The starting design is a nanobody that sits with all three CDR loops against the Rieske iron-sulfur subunit of an actinomycete cytochrome bc1 complex.

Target: MTLPATRRTVLLATGGAAAALTAACSNYGDSNSSSSSSEKSSAAAGRELAKTTDIPVGGGKIFADEKVVVTQPTKDDFKAFSAICTHMGCTVAKVADGTIDCPCHGSKYHIADGSVAHGPAPKPLPAEQITVAGGVIKLA

Starting nanobody: QLQLVESGGGLVQAGGSMRLSCAASRNVLILEMGWHRQAPGKQRELVAKIMYGKIEYADSVKGRFTISRDNTKNTVYLQMNSLKVEDTAVYYCAAYDFQDDKTYWGQGTQVTVSS

This is the structural model for those sequences.
Amino acid sequence: MTLPATRRTVLLATGGAAAALTAACSNYGDSNSSSSSSEKSSAAAGRELAKTTDIPVGGGKIFADEKVVVTQPTKDDFKAFSAICTHMGCTVAKVADGTIDCPCHGSKYHIADGSVAHGPAPKPLPAEQITVAGGVIKLA
Amino acid sequence: QLQLVESGGGLVQAGGSMRLSCAASRNVLILEMGWHRQAPGKQRELVAKIMYGKIEYADSVKGRFTISRDNTKNTVYLQMNSLKVEDTAVYYCAAYDFQDDKTYWGQGTQVTVSS
Repeated sequence: MTLPATRRTVLLATGGAAAALTAACSNYGDSNSSSSSSEKSSAAAGRELAKTTDIPVGGGKIFADEKVVVTQPTKDDFKAFSAICTHMGCTVAKVADGTIDCPCHGSKYHIADGSVAHGPAPKPLPAEQITVAGGVIKLA
Repeated sequence: QLQLVESGGGLVQAGGSMRLSCAASRNVLILEMGWHRQAPGKQRELVAKIMYGKIEYADSVKGRFTISRDNTKNTVYLQMNSLKVEDTAVYYCAAYDFQDDKTYWGQGTQVTVSS
């Protein structure tokens, strides 16, 4: 133990503060919830989504676990968008014929910029940040 | 590759209940999941299918069968109530993937309803 004085020590300096006691060992108590903190989408940041060769030119691919769709509108031009439809929150399920298609109510979005091609969705798909290097696509 | 494994079949008396499960080898959120059945000497027929909140049932099972899914377990269920002898069949889990235009099938599980 690096803090032998603690027991007698802080106990009491009164300000009760139990404060010290546990905080010092900190990450343990905090980190018991750390596995929950992985629910933050940023936990997927930096992980490889795909090779560039996995994304059709003039098309795209949906990554349901990451809730992202990656498109390649023209050769070597990669875009990424939220896969969450802006109408009622369904995940998009198909990329075909230049659009990203939601199966719930027929919304479609352009692969180039995520803009609405066909309602009822009221707004574009939000852009997602990716990096493309060495033939590998990663979430930023 | 998507693999589907059915379980829960067996023998049950008419009027009874049974629940089938279909475990998938990967995320099924964006797949159209369903159950089909094939009775002896008959063609395979749709029983139920689900895509998000859109559910379709064959007329012969409406009000008696319920399809549901648990996406955290990549599993689809068929709750079968008020079973009849004519529900006897091999039940197959199916998944349609819009991205590759393929239907994936399980091996089937036998359900036998005795009177």

Numbering is sequential along each chain, not by an antibody scheme. In CDR1, Asn27 hydrogen-bonds to target Asp65, and Ile30 rests on target Ile62, Ala64, Thr91 and Ala93. CDR2 meets the target loops carrying Cys90 and Cys104, while CDR3 reaches target Ile62 and Lys94. Every structure and every verdict on binding here is computed, not measured.

Q: Binder Tyr52 touches target Cys90, Thr91, Pro103 and Cys104 and hydrogen-bonds to the Thr91 backbone. What does Y52F do?

A: Computed binding goes down sharply, and the mutant cannot be placed reliably. The missing hydroxyl probably costs an anchoring hydrogen bond.

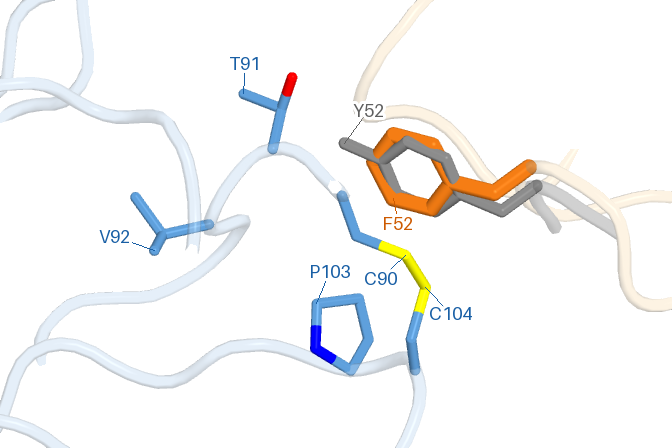
Y52F, old side chain gray and new orange, with target Cys90, Thr91, Pro103 and Cys104 in blue. These views use one predicted model apiece and draw its polar contacts as dashes; the text follows the consensus of the predictions, so the two can differ.

Q: Next to Tyr52, binder Gly53 has no steady contact, and Lys54 hydrogen-bonds to the target's Pro103 backbone. What about Y52N, G53Y and K54M together?

A: The calculation strongly favors this mutant, which becomes the parent sequence. Asn52 keeps the backbone bond to target Thr91, Tyr53 covers target Met88 and Cys90, and Met54 meets target Cys104. The pose shifts, bringing binder Phe98 onto target Pro103 and moving Gln99 from target Ile62 to Lys94. Broader nonpolar coverage of the loops may help, though no single mutation can be credited.

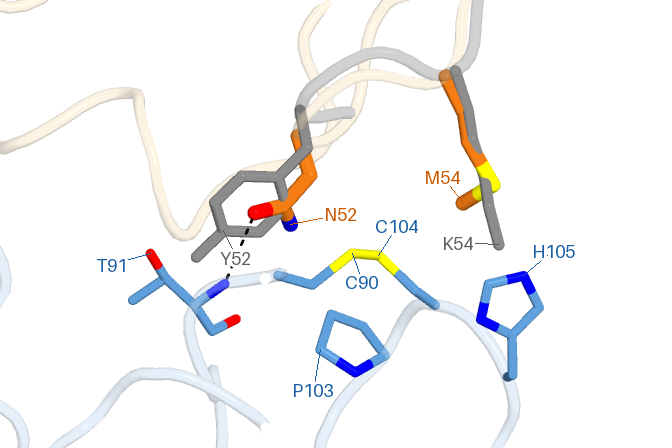
Y52N and K54M near target Cys90, Thr91 and Cys104, with the old binder overlaid on the new pose.

Q: Binder Leu29 now lies against target Thr91. How does L29H fare?

A: It is predicted to be highly deleterious. No dependable pose emerges, perhaps because a polar ring substitutes poorly for leucine's hydrocarbon packing.

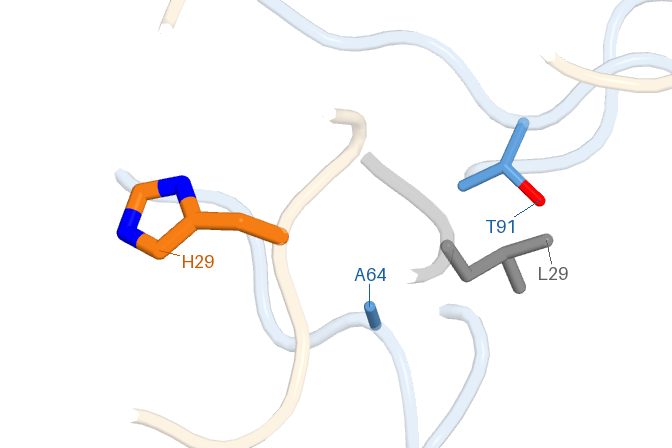
L29H, overlaid on the earlier pose, near target Ala64 and Thr91.

Q: Binder Val28 has no steady partner, while Asn52 contacts target Cys90, Cys104 and the Thr91 backbone. What follows from V28I with N52D?

A: Computed binding goes up, and both mutations are carried forward. Asp52 keeps the backbone bond and adds another to target Thr91, while Ile28 still lacks a partner. In a shifted pose, binder Tyr53 hydrogen-bonds to the target's Met88 backbone, although binder Asp101 loses a salt bridge to target Lys94. The added hydrogen bonds may outweigh that loss.

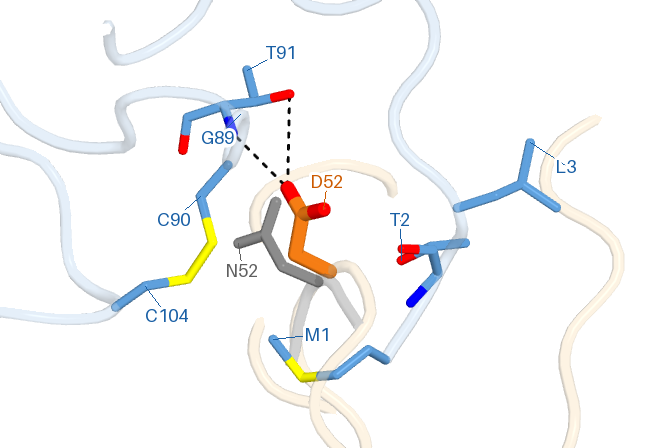
N52D beside target Gly89, Cys90, Thr91 and Cys104.

Q: Binder Met51 leans on target Pro103 and Cys104. Does M51L matter?

A: It is predicted to be beneficial and joins the parent sequence. Leu51 touches the same residues, so contacts alone do not explain the gain.

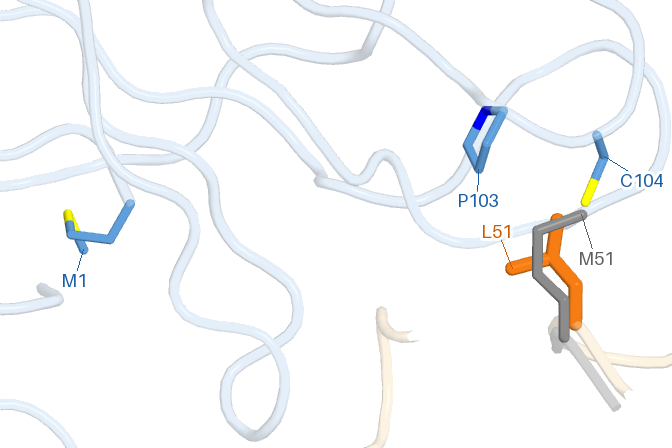
M51L beside target Pro103 and Cys104.

Q: Binder Leu51 covers that same pair, and Asp52 holds target Cys90 and the Thr91 backbone. What happens with L51I and D52T?

A: The pair is heavily disfavored by the calculation. Ile51 loses target Cys104, and Thr52 touches target Cys90 without making the backbone bond. Side chains that branch close to their own backbone may lack the necessary reach.

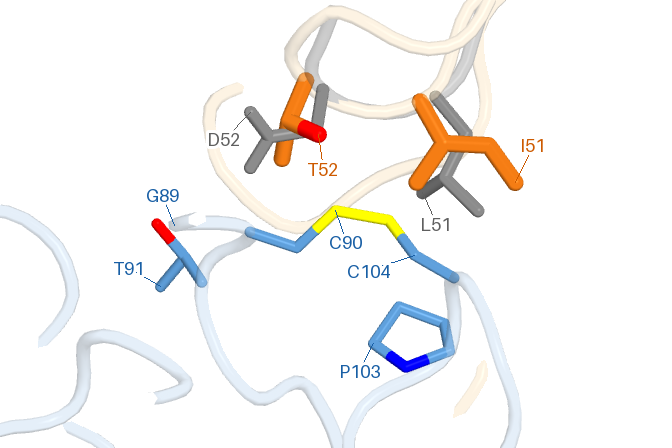
L51I and D52T with target Cys90, Thr91, Pro103 and Cys104.

Q: Binder Ile30 sits on target Ile62, Thr91 and Ala93, Asp52 bonds to target Thr91, and Gln99 contacts target Lys94 and the Val95 backbone. What of I30V, D52S and Q99I?

A: Computed binding falls steeply, leaving no trustworthy pose. Shortening two side chains and removing glutamine's amide could sacrifice both packing and hydrogen bonds.

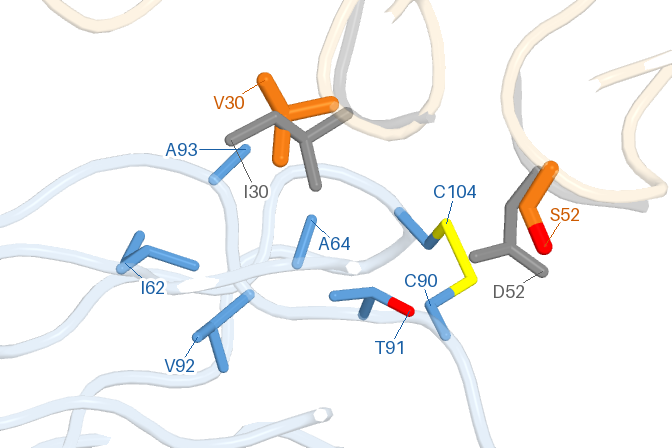
I30V and D52S, overlaid on the earlier pose, near target Ile62, Cys90, Thr91 and Ala93.

Q: Binder Leu29 now touches target Ala64, with Ile30 on the target's Ile62 patch and Leu51 on its Pro103 and Cys104. How do L29I, I30K and L51W compare?

A: They are predicted to be very deleterious, and the binder's placement becomes uncertain. A charge on a largely nonpolar patch or an oversized tryptophan could be responsible.

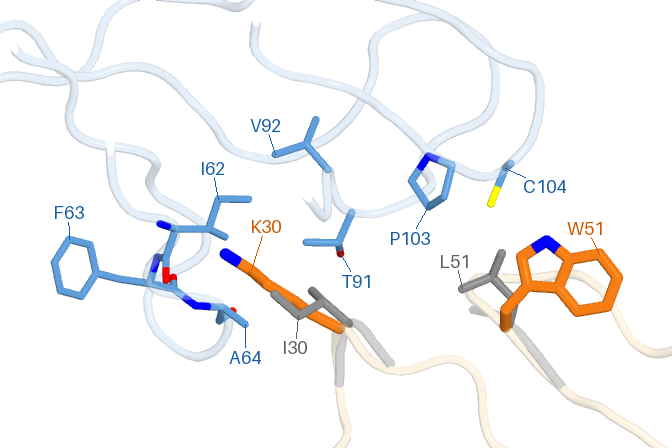
I30K and L51W, overlaid on the earlier pose, near target Ile62, Thr91, Pro103 and Cys104.

Q: Besides Ile30 on its patch, binder Met54 touches target Cys104, and Phe98 spans target Ala93 and Pro103. What do I30V, M54E and F98Y bring?

A: A large drop in computed binding. Val30 loses target Ile62, Glu54 trades target Cys104 for a hydrogen bond to His105, and Tyr98 keeps the old ring's partners. The polar gain apparently does not repay the lost packing.

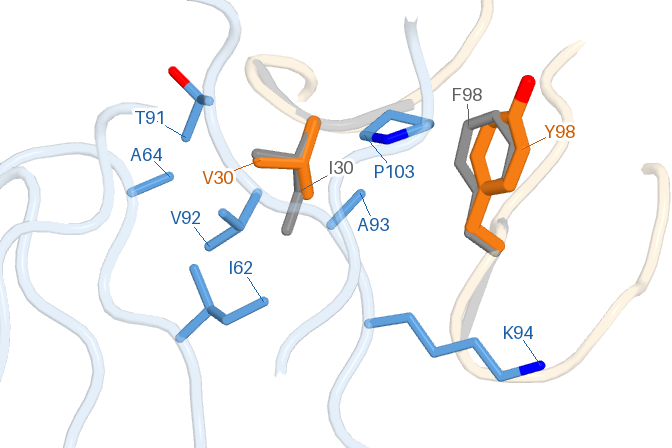
I30V and F98Y with target Ile62, Thr91, Ala93 and Pro103.

Q: Binder Asn27 bonds to target Asp65, Tyr53 engages target Met88 and Cys90, and Met54 meets target Cys104. Where do N27E, Y53L and M54N lead?

A: The calculation strongly disfavors them. Glu27 puts negative charge near target Asp65, Leu53 and Asn54 only graze the target, and Leu51 loses target Cys104. Repulsion and thinner packing probably both contribute.

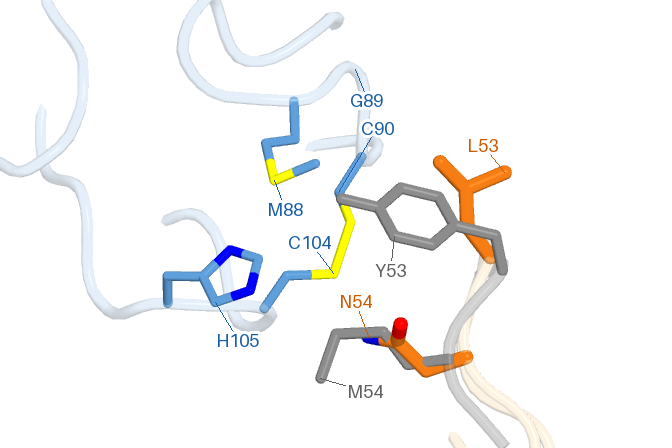
Y53L and M54N with target Met88, Cys90 and Cys104.

Q: Binder Tyr53 bonds to the target's Met88 backbone, Met54 rests on target Cys104, and Asp100 has no lasting contact. What about Y53F, M54K and D100E?

A: Computed binding goes down. Phe53 retains the ring's packing but not the hydrogen bond, Lys54 touches target Cys104 and bonds to its backbone, and Glu100 remains unengaged. The lost hydroxyl is a plausible cause, though it is not isolated.

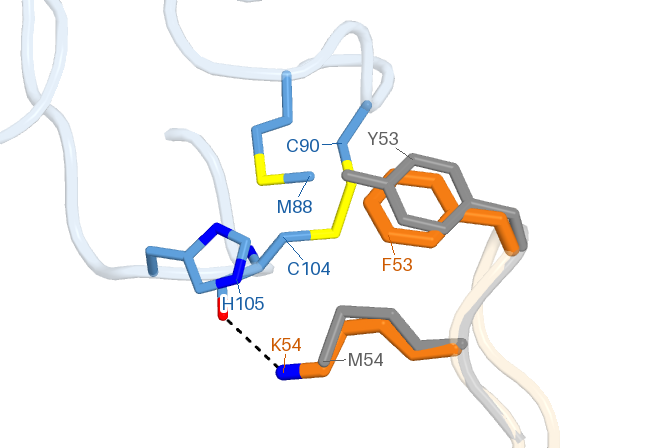
Y53F and M54K near target Met88, Cys90 and Cys104, with the old binder overlaid on the new pose.

Q: Binder Tyr53 covers target Met88 and Cys90, and Phe98 covers target Ala93 and Pro103. How does the mutant with Y53L and F98M do?

A: It is disfavored by a wide margin in the calculation. Leu53 keeps only target Cys90, while Met98 holds its contacts and adds target Lys94. Binder Ile30 and Leu51 lose target Ile62 and Cys104, respectively, suggesting that one or both rings help seat the whole interface.

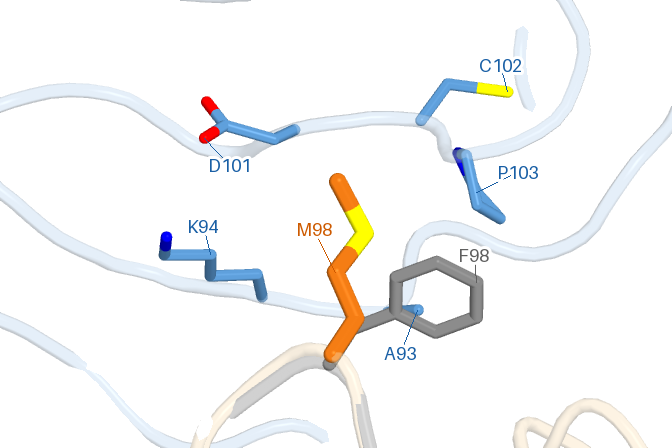
F98M with target Ala93, Lys94 and Pro103.

Q: Binder Leu51 and Met54 share target Cys104, with Leu51 also on target Pro103. What is the effect of L51P and M54A?

A: Computed binding plunges, and no convincing pose is found. Both mutations remove nonpolar bulk, and proline may also distort CDR2.

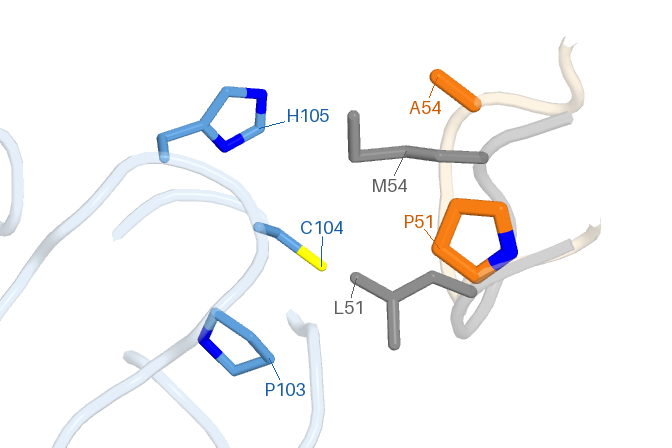
L51P and M54A, overlaid on the earlier pose, near target Pro103, Cys104 and His105.

Q: Binder Ile30 contacts target Ile62, Thr91 and Ala93. What does I30D do alone?

A: It is predicted to be severely deleterious, with no reliable pose. Burying a carboxylate on this mostly nonpolar surface would likely be costly.

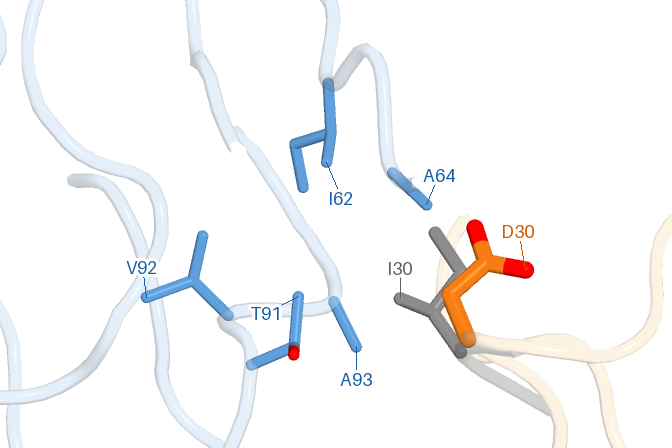
I30D, overlaid on the earlier pose, near target Ile62, Thr91 and Ala93.

Q: With binder Ile30 on that surface and Asp52 bonded to the target's Thr91 backbone, what comes of I30L and D52T?

A: The calculation disfavors them greatly and cannot settle on a pose. Threonine may again miss the backbone bond, so leucine's own effect is unclear.

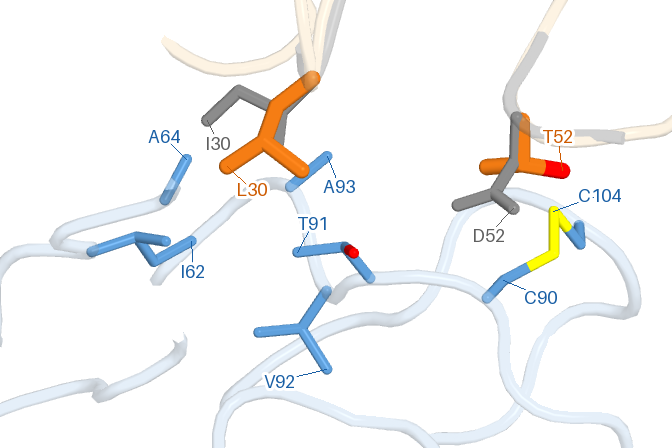
I30L and D52T, overlaid on the earlier pose, near target Ile62, Cys90, Thr91 and Ala93.

Q: Binder Leu51 touches target Pro103 and Cys104, while Gln99 lies along target Lys94 and bonds to the Val95 backbone. How about L51I with Q99S?

A: Computed binding goes far down. Ile51 again loses target Cys104, Ser99 merely brushes target Ala93 and Lys94, and Ile30 leaves target Ile62. An extra bond from binder Asp52 to target Thr91 seems insufficient compensation.

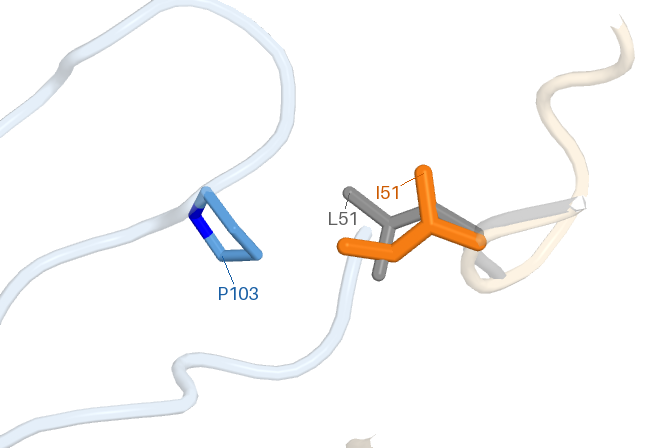
L51I near target Pro103, with the old binder overlaid on the new pose.

The best design overall carries V28I, M51L, Y52D, G53Y and K54M. It has a confidently modelled interface and is predicted to bind far better than the start.

Final nanobody: QLQLVESGGGLVQAGGSMRLSCAASRNILILEMGWHRQAPGKQRELVAKILDYMIEYADSVKGRFTISRDNTKNTVYLQMNSLKVEDTAVYYCAAYDFQDDKTYWGQGTQVTVSS

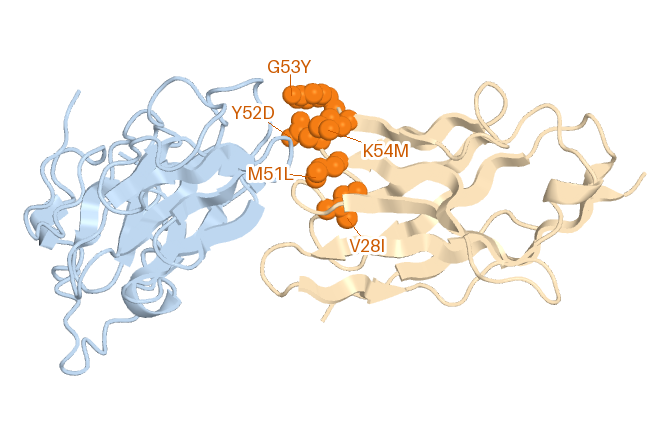
The final complex, target pale blue and binder pale orange, with side chains that differ from the start as orange spheres.

For this target, the predictions favor nonpolar packing combined with hydrogen bonds to exposed backbone. In CDR2, that means Leu51 against target Pro103 and Cys104, and a side chain at 52 that bonds to the target's Thr91 backbone, as aspartate does. Binder Tyr53 on target Met88 and Cys90 and binder Met54 on target Cys104 extend that grip, though they are tested only in combinations.

In CDR1, the predictions favor hydrophobic Leu29 and Ile30 near target Ile62, Ala64 and Ala93, with neutral Asn27 facing target Asp65. In CDR3, they favor keeping Phe98 over target Ala93 and Pro103, and Gln99 long enough to reach the target's Val95 backbone. The evidence for positions 27, 98 and 99 also comes from combined mutations.

The predictions argue against charge at binder position 30, histidine at 29, or losing the backbone bond at 52. Less directly, they discourage an acid beside target Asp65 and any trimming of the side chains that cover the target's two cysteine-bearing loops.